# Fitting a minibinder to bacteriohemerythrin

Our target is a bacteriohemerythrin from Desulfocapsaceae, a member of a family of oxygen-binding iron proteins. Its site comprises a loop at Tyr70 to Phe72, a helical stretch from Pro75 to Thr89, and helical residues from Leu107 to Pro126.

Target sequence: MTELIWKQSYNTGIHEIDIQHRQLLDYVNQLDTARKLNSRTKVKNVIEGMADYTLSHFAFEEALMEQANYPFTGPHRHIHKTLIARVVTFSERFKAGEDIADEFHALLRRWLINHIQRDDAAYVKPVRAHLRAIEQEKASSMEKKDPSSWLSRVAKKFFGG

Starting binder: GLKDDIDRTYEKLKDFFADRGSPEFKKALKDQYEKIRRSPVKEYAPGLIKLFNIITDYAEKNDLFMKDDEIFEVLSDVLVLRGPVAIELKKLQ

Predicted structure:
Amino acid sequence: MTELIWKQSYNTGIHEIDIQHRQLLDYVNQLDTARKLNSRTKVKNVIEGMADYTLSHFAFEEALMEQANYPFTGPHRHIHKTLIARVVTFSERFKAGEDIADEFHALLRRWLINHIQRDDAAYVKPVRAHLRAIEQEKASSMEKKDPSSWLSRVAKKFFGG
Amino acid sequence: GLKDDIDRTYEKLKDFFADRGSPEFKKALKDQYEKIRRSPVKEYAPGLIKLFNIITDYAEKNDLFMKDDEIFEVLSDVLVLRGPVAIELKKLQ
Repeated sequence: MTELIWKQSYNTGIHEIDIQHRQLLDYVNQLDTARKLNSRTKVKNVIEGMADYTLSHFAFEEALMEQANYPFTGPHRHIHKTLIARVVTFSERFKAGEDIADEFHALLRRWLINHIQRDDAAYVKPVRAHLRAIEQEKASSMEKKDPSSWLSRVAKKFFGG
Repeated sequence: GLKDDIDRTYEKLKDFFADRGSPEFKKALKDQYEKIRRSPVKEYAPGLIKLFNIITDYAEKNDLFMKDDEIFEVLSDVLVLRGPVAIELKKLQ
């Protein structure tokens, strides 16, 4: 069985991150479906959507880690950069006519689970602590608000999850 | 404990790089591991970051990120030590 089923152990407890991880898992399953159908058009569309979403997801995680002063932000960003390089290489091979869907799916399936359960799990405690501190400062401050702050919006959603 | 976790991680690094690492690189890994091992716990995080950077610099120079999917898990082995380090540091404060 190659389909990924969401497990409770994948949840970080950071609501926005858990939504984004579920979307990435859905992309991996869409690639699995597209490769089994032997549809180059479906594979192409999944690769393009996945690449865009992965870039946005990584940027969001990196910003969150930076705001929390997570000391391993640099190492984590490097892991993201190296996966992106692999995705770019697979996209180039695909555009050149190569049949890469099985190989790409196998990589992403293995990588995503390891990344969620190990790499991302490492930042959860310091990021959650920072989000709580933001909510506490906001609750104690009568006049100083930053309604445009993305971090304040993430902290609000954090308590929803 | 934490020192056992660090020792096990270093053994995994030794095994992975046994036929992939230059003598100079293997020495750099061993030297940084030993430096961490004799450091106070509060220095473990920056020491592990330097260990991580030694690995990634070598892997980029030698194209391991494109040649060997296991490299991602090797890096995860180092990165996950952050949690145990934070737990031990909190006990000392």

The 93-residue minibinder faces this site with its third and fourth helices and the loop between them. Every structure and outcome here is computed, not measured. We compare each mutant with the reference, the best design so far, which is initially the starting binder.

## 1. Thr56Asn

True or false: Thr56Asn would outperform the reference. False; it is predicted to bind far worse. In the binder's third helix, Thr56 rests against target His78, whereas the mutant finds no reliable binding position. Asparagine is more polar and lacks threonine's methyl group, so it may pack poorly against that ring.

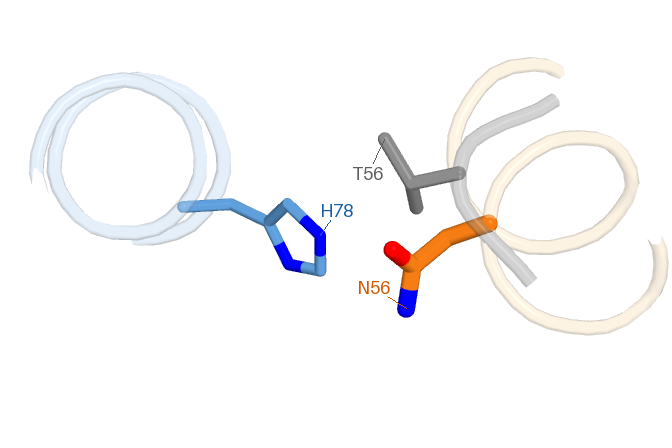
Thr56Asn laid onto the earlier design's pose near target His78, with the old side chain gray, the new one orange and target residues blue. These views use one predicted model apiece and draw its polar contacts as dashes; the text goes by what most predictions agree on, which may be fewer bonds.

## 2. Ile49Leu/Phe65Tyr

Would Ile49Leu/Phe65Tyr bind better or worse than the reference? Far worse, the prediction says. Binder Ile49 lies against target Phe72 and Pro75, while the binder's loop residue Phe65 touches target Thr82 and hydrogen-bonds through its backbone to target Arg86. The mutant cannot be placed with confidence, and we cannot separate the altered branching from the added hydroxyl.

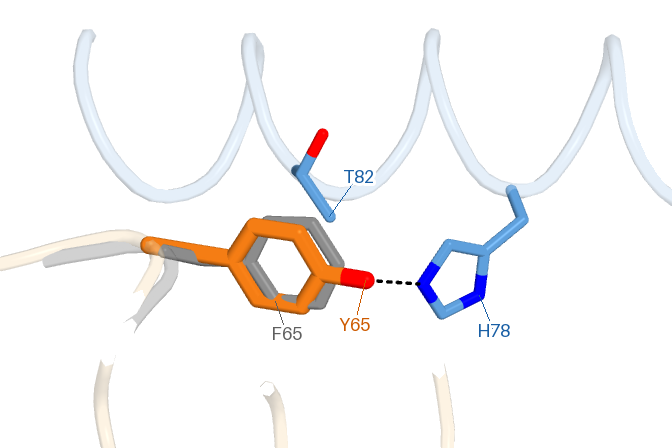
Phe65Tyr beside target His78 and Thr82.

## 3. Ile49Thr

Does Ile49Thr hurt or help? It hurts predicted binding badly, leaving no dependable docked structure. Threonine keeps isoleucine's branching but is smaller and polar, probably a poor cover for the nonpolar rings of target Phe72 and Pro75.

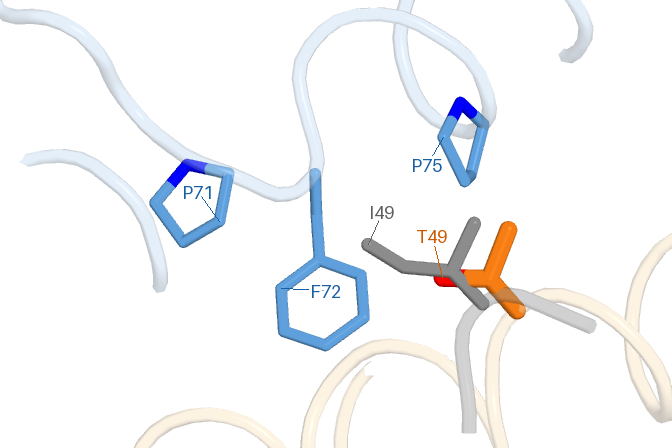
Ile49Thr beside target Pro71, Phe72 and Pro75.

## 4. Lys90Ala

Should Lys90Ala go into affinity maturation? Yes; it is predicted to boost binding, and the mutant becomes the reference. Neither side chain, near the end of the binder's fourth helix, keeps a lasting hold on the target, so contacts do not explain the gain. Alanine may simply favor the helix.

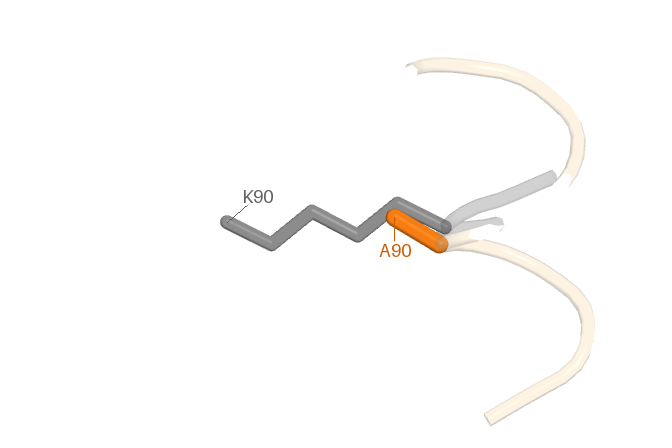
Lys90Ala, with no target residue close enough to draw.

## 5. Thr56Asn

Does Thr56Asn improve the fit now that the binder carries Ala90? No, predicted binding is far worse. Threonine's packing on target His78 again gives way to an uncertain placement, suggesting that the problem persists across both backgrounds.

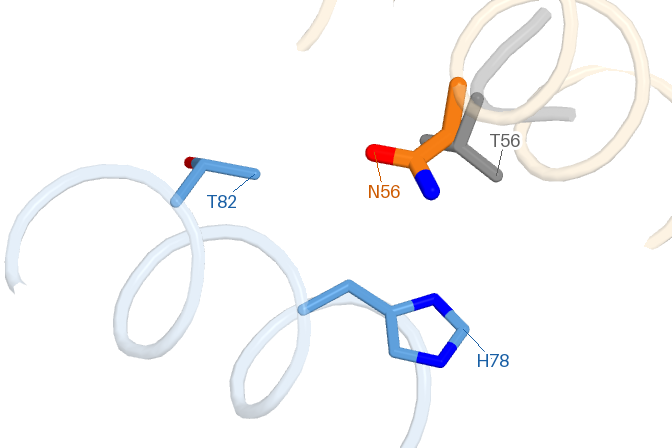
Thr56Asn beside target His78 and Thr82.

## 6. Val80Ala

What does Val80Ala do to binding? It weakens it in the model. From the binder's fourth helix, valine leans on target Arg118, which alanine only grazes. Binder Tyr-free packing shifts elsewhere too, with gains at target Phe72 and Ala122 but losses at His76, Ile79 and Asn114. Arginine's long carbon stem probably needs a partner with some bulk.

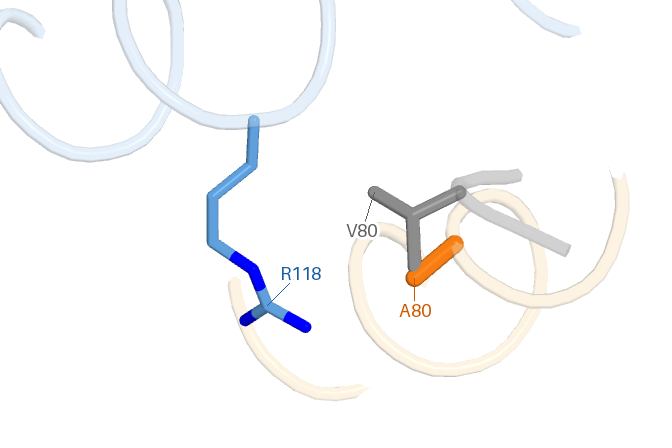
Val80Ala beside target Arg118.

## 7. Glu60Ile/Ser76Ala

True or false: Glu60Ile/Ser76Ala would beat the reference. False; its computed binding is far poorer, with no trustworthy docking. Binder Glu60 hydrogen-bonds to target His78, and binder Ser76 to target Asn114 and Asp119. Neither replacement side chain can make such bonds, a plausible cause, though we cannot divide the blame.

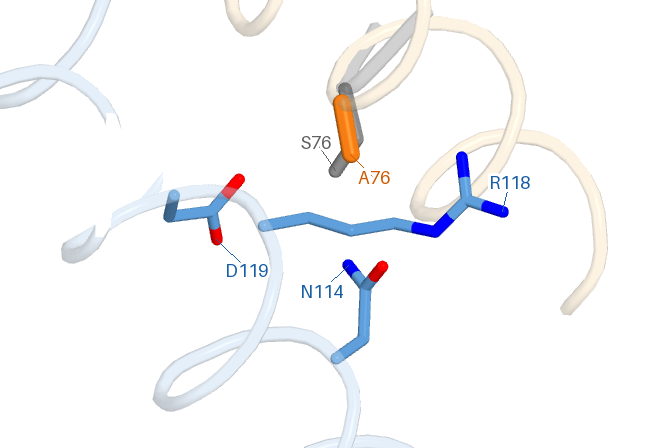
Ser76Ala beside target Asn114, Arg118 and Asp119.

## 8. Phe52Met/Asp77Glu

Would Phe52Met/Asp77Glu bind better or worse? We expect far worse, and its position on the target is unresolved. In the reference, binder Phe52 covers target Pro75 and Ile79, while binder Asp77 forms a salt bridge with target Arg118. One swap trades a rigid ring for a flexible chain, the other lengthens an acid, and either could matter.

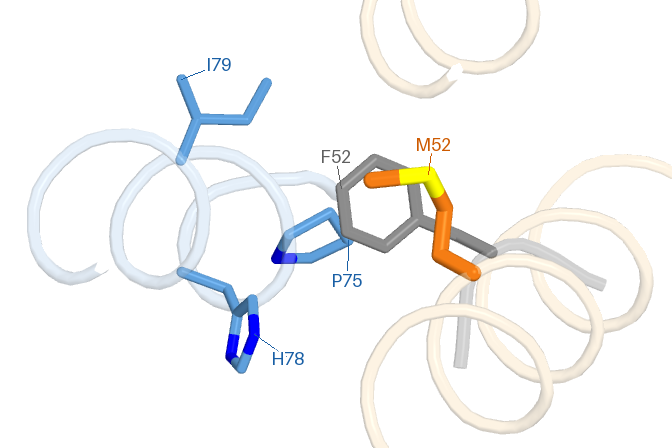
Phe52Met beside target Pro75, His78 and Ile79.

## 9. Lys14Arg/Glu73Tyr

Does Lys14Arg/Glu73Tyr hurt or help? It helps greatly in the prediction, and both swaps enter the reference. Position 14, in the binder's first helix, has no lasting target contact before or after. In the fourth helix, Glu73's interactions include a salt bridge with target Arg110. Tyr73 instead packs against target Arg110, Trp111 and Asn114 and hydrogen-bonds to the backbone of Trp111.

Meanwhile, binder Glu70 takes over the salt bridge. Adding aromatic packing while keeping a charge pair is an attractive explanation, but neither swap is tested alone.

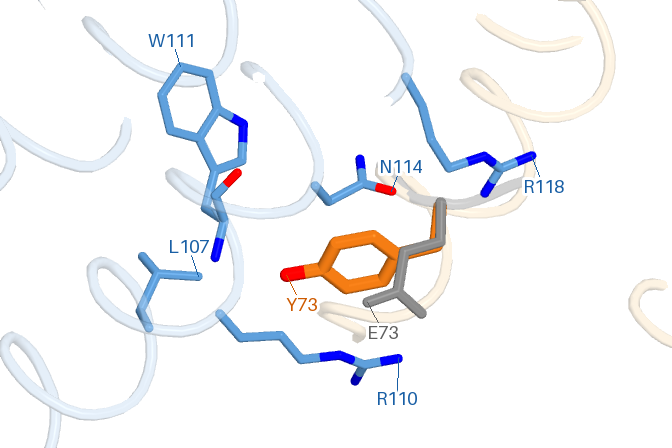
Glu73Tyr among target Leu107, Arg110, Trp111, Asn114 and Arg118.

## 10. Arg82Met

Should Arg82Met go into affinity maturation? Yes; modelled binding improves, and we carry it forward. In the binder's fourth helix, Arg82 touches target Tyr70, Phe72 and Pro126 and hydrogen-bonds to the backbone of target Ala122. Methionine settles on target Phe72 and Pro75, where an uncharged, oily chain probably fits better. Binder Ala45 and Phe52 also gain packing, although binder Lys12 now approaches the like-charged target Arg118.

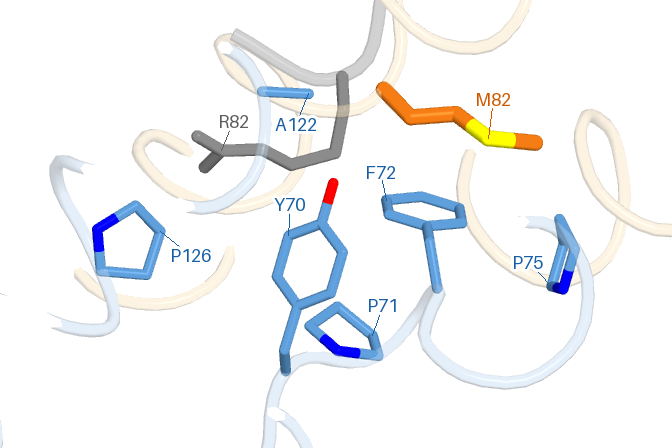
Arg82Met among target Tyr70, Pro71, Phe72, Pro75, Ala122 and Pro126.

## 11. Ile87Gln

Does Ile87Gln improve complementarity? No, predicted binding is essentially unchanged. Late in the binder's fourth helix, isoleucine lies against target Lys125 and Pro126. Glutamine loses the proline but both touches and hydrogen-bonds to the lysine, apparently an even trade. We keep isoleucine.

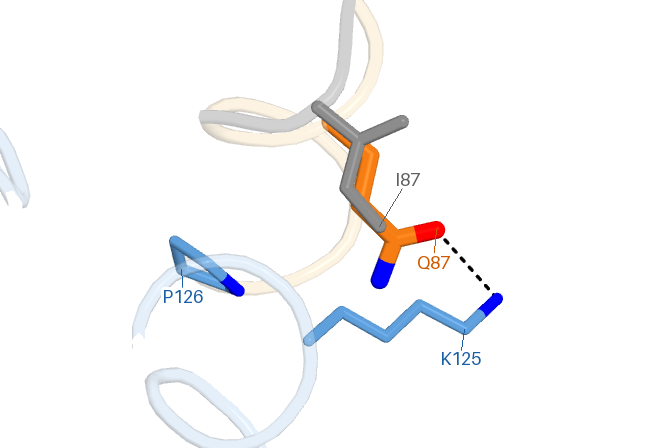
Ile87Gln beside target Lys125 and Pro126.

## 12. Phe72Tyr

What does the binder swap Phe72Tyr do? Nothing notable; computed binding holds steady. From the fourth helix, phenylalanine contacts target Thr82, Leu83, Arg86 and Trp111, while tyrosine retains only Trp111. The lost contacts would suggest a penalty, so they do not explain the tie. Phenylalanine stays.

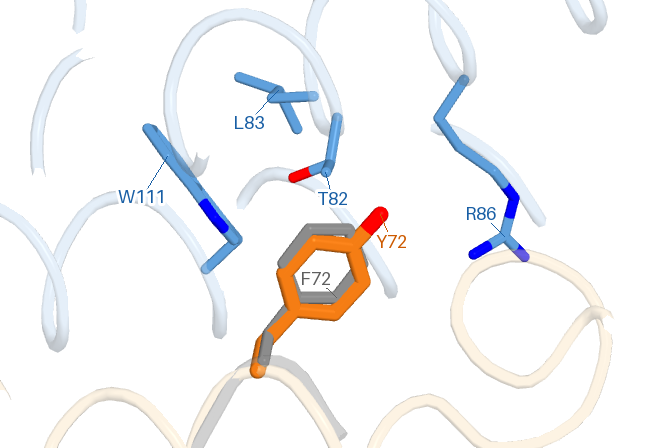
Binder Phe72Tyr among target Thr82, Leu83, Arg86 and Trp111.

## 13. Ile87Leu

True or false: Ile87Leu would outperform the reference. False; the two are predicted to tie, so the reference stands. Leucine meets target Lys125 and Pro126 just as isoleucine does, suggesting that branching matters little here.

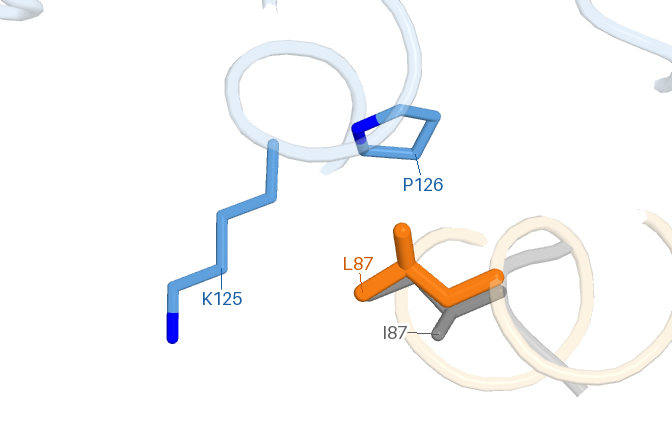
Ile87Leu beside target Lys125 and Pro126.

## 14. Phe65Leu

Would Phe65Leu bind better or worse? Neither; we expect about the same, and leave it out. Leucine preserves the packing on target Thr82 and the backbone bond to target Arg86, so a ring seems unnecessary. The backbones of binder Met66 and Asp68 also bond to Arg86, perhaps offsetting the lost bond between binder Glu60 and target His78.

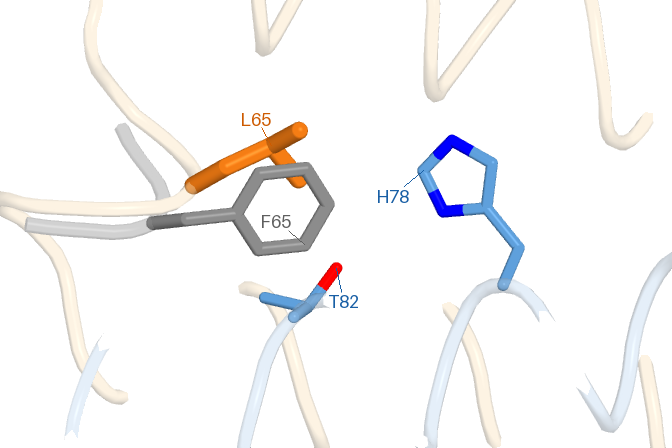
Phe65Leu beside target His78 and Thr82.

## 15. Asp77Glu

Does Asp77Glu alone hurt or help? Neither, in the model, and aspartate stays. The longer acid keeps the salt bridge with target Arg118. This casts suspicion on Phe52Met in the earlier pair, although the reference has changed since then.

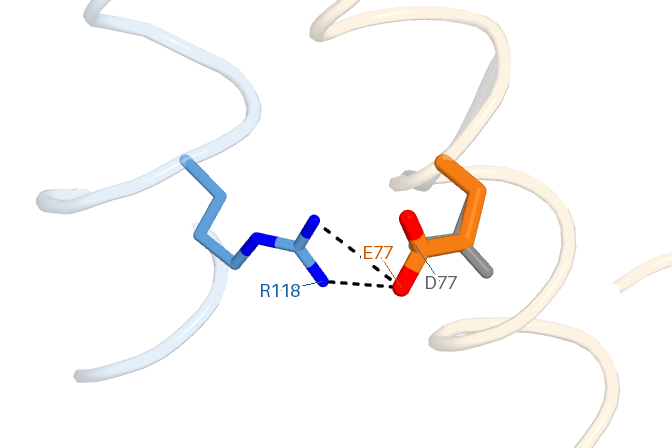
Asp77Glu beside target Arg118.

## 16. Phe52Trp/Gly83Ser

Should Phe52Trp/Gly83Ser go into affinity maturation? It is optional; predicted binding seems unaffected, and we keep the reference. Tryptophan preserves phenylalanine's packing on target Pro75, His78 and Ile79 and adds a hydrogen bond to His78. Binder Gly83 only brushes target Ala122, whereas serine packs against it and bonds to its backbone. However, binder Ile49 loses target Pro75 and binder Asp69 loses target Leu107, so gains and losses may cancel.

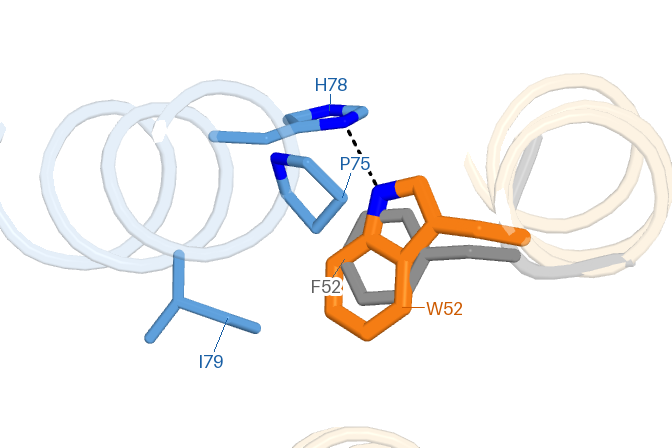
Phe52Trp beside target Pro75, His78 and Ile79.

## 17. Met66Tyr

Does Met66Tyr improve the fit? No, computed binding stays about level, and methionine remains. In the binder's loop, Met66 touches target Ala85 and Arg86, while tyrosine shifts to Arg86 and Thr89. The ring seems to relocate the packing without improving it.

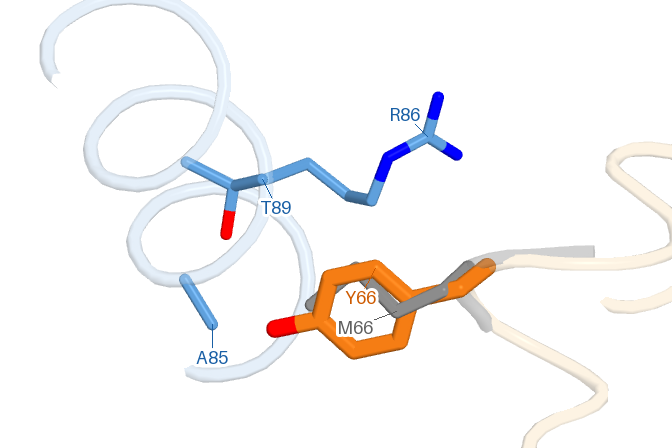
Met66Tyr beside target Ala85, Arg86 and Thr89.

## What does this target want?

The best design carries Lys14Arg/Glu73Tyr/Arg82Met/Lys90Ala. Its interface is confidently modelled, and it is predicted to bind far better than the starting binder.

Final binder: GLKDDIDRTYEKLRDFFADRGSPEFKKALKDQYEKIRRSPVKEYAPGLIKLFNIITDYAEKNDLFMKDDEIFYVLSDVLVLMGPVAIELAKLQ

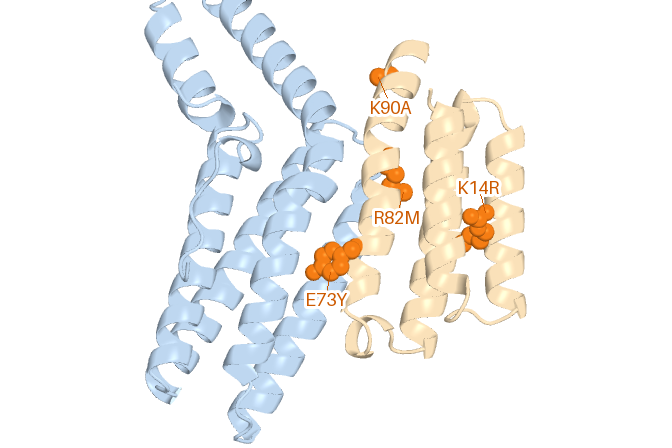
The final complex, with the target pale blue, the binder pale orange and side chains that differ from the start as orange spheres.

The predictions favor nonpolar cover for target Phe72, Pro75 and Ile79, supplied by binder Ile49, Met82 and an aromatic ring at 52. They favor binder Thr56 against target His78 and Val80 against target Arg118. Binder Tyr73 appears to suit target Arg110, Trp111 and Asn114, though it shares its result with Arg14, and Ala90 is preferred without an evident contact.

Around this packing, the favored design pairs binder Asp69, Glu70 and Asp77 with target Arg86, Arg110 and Arg118, respectively, and keeps hydrogen bonds from binder Glu60 and Ser76. Binder positions 65, 66, 72, 77 and 87 tolerate the single swaps tried on the final design, without predicted gain.

The predictions argue against asparagine at binder position 56, threonine at 49 and alanine at 80, and against the pairs Ile49Leu/Phe65Tyr, Glu60Ile/Ser76Ala and Phe52Met/Asp77Glu. Above all, they favor preserving the packing along the binder's third helix, since an extra hydrogen bond alone is no promise of improvement.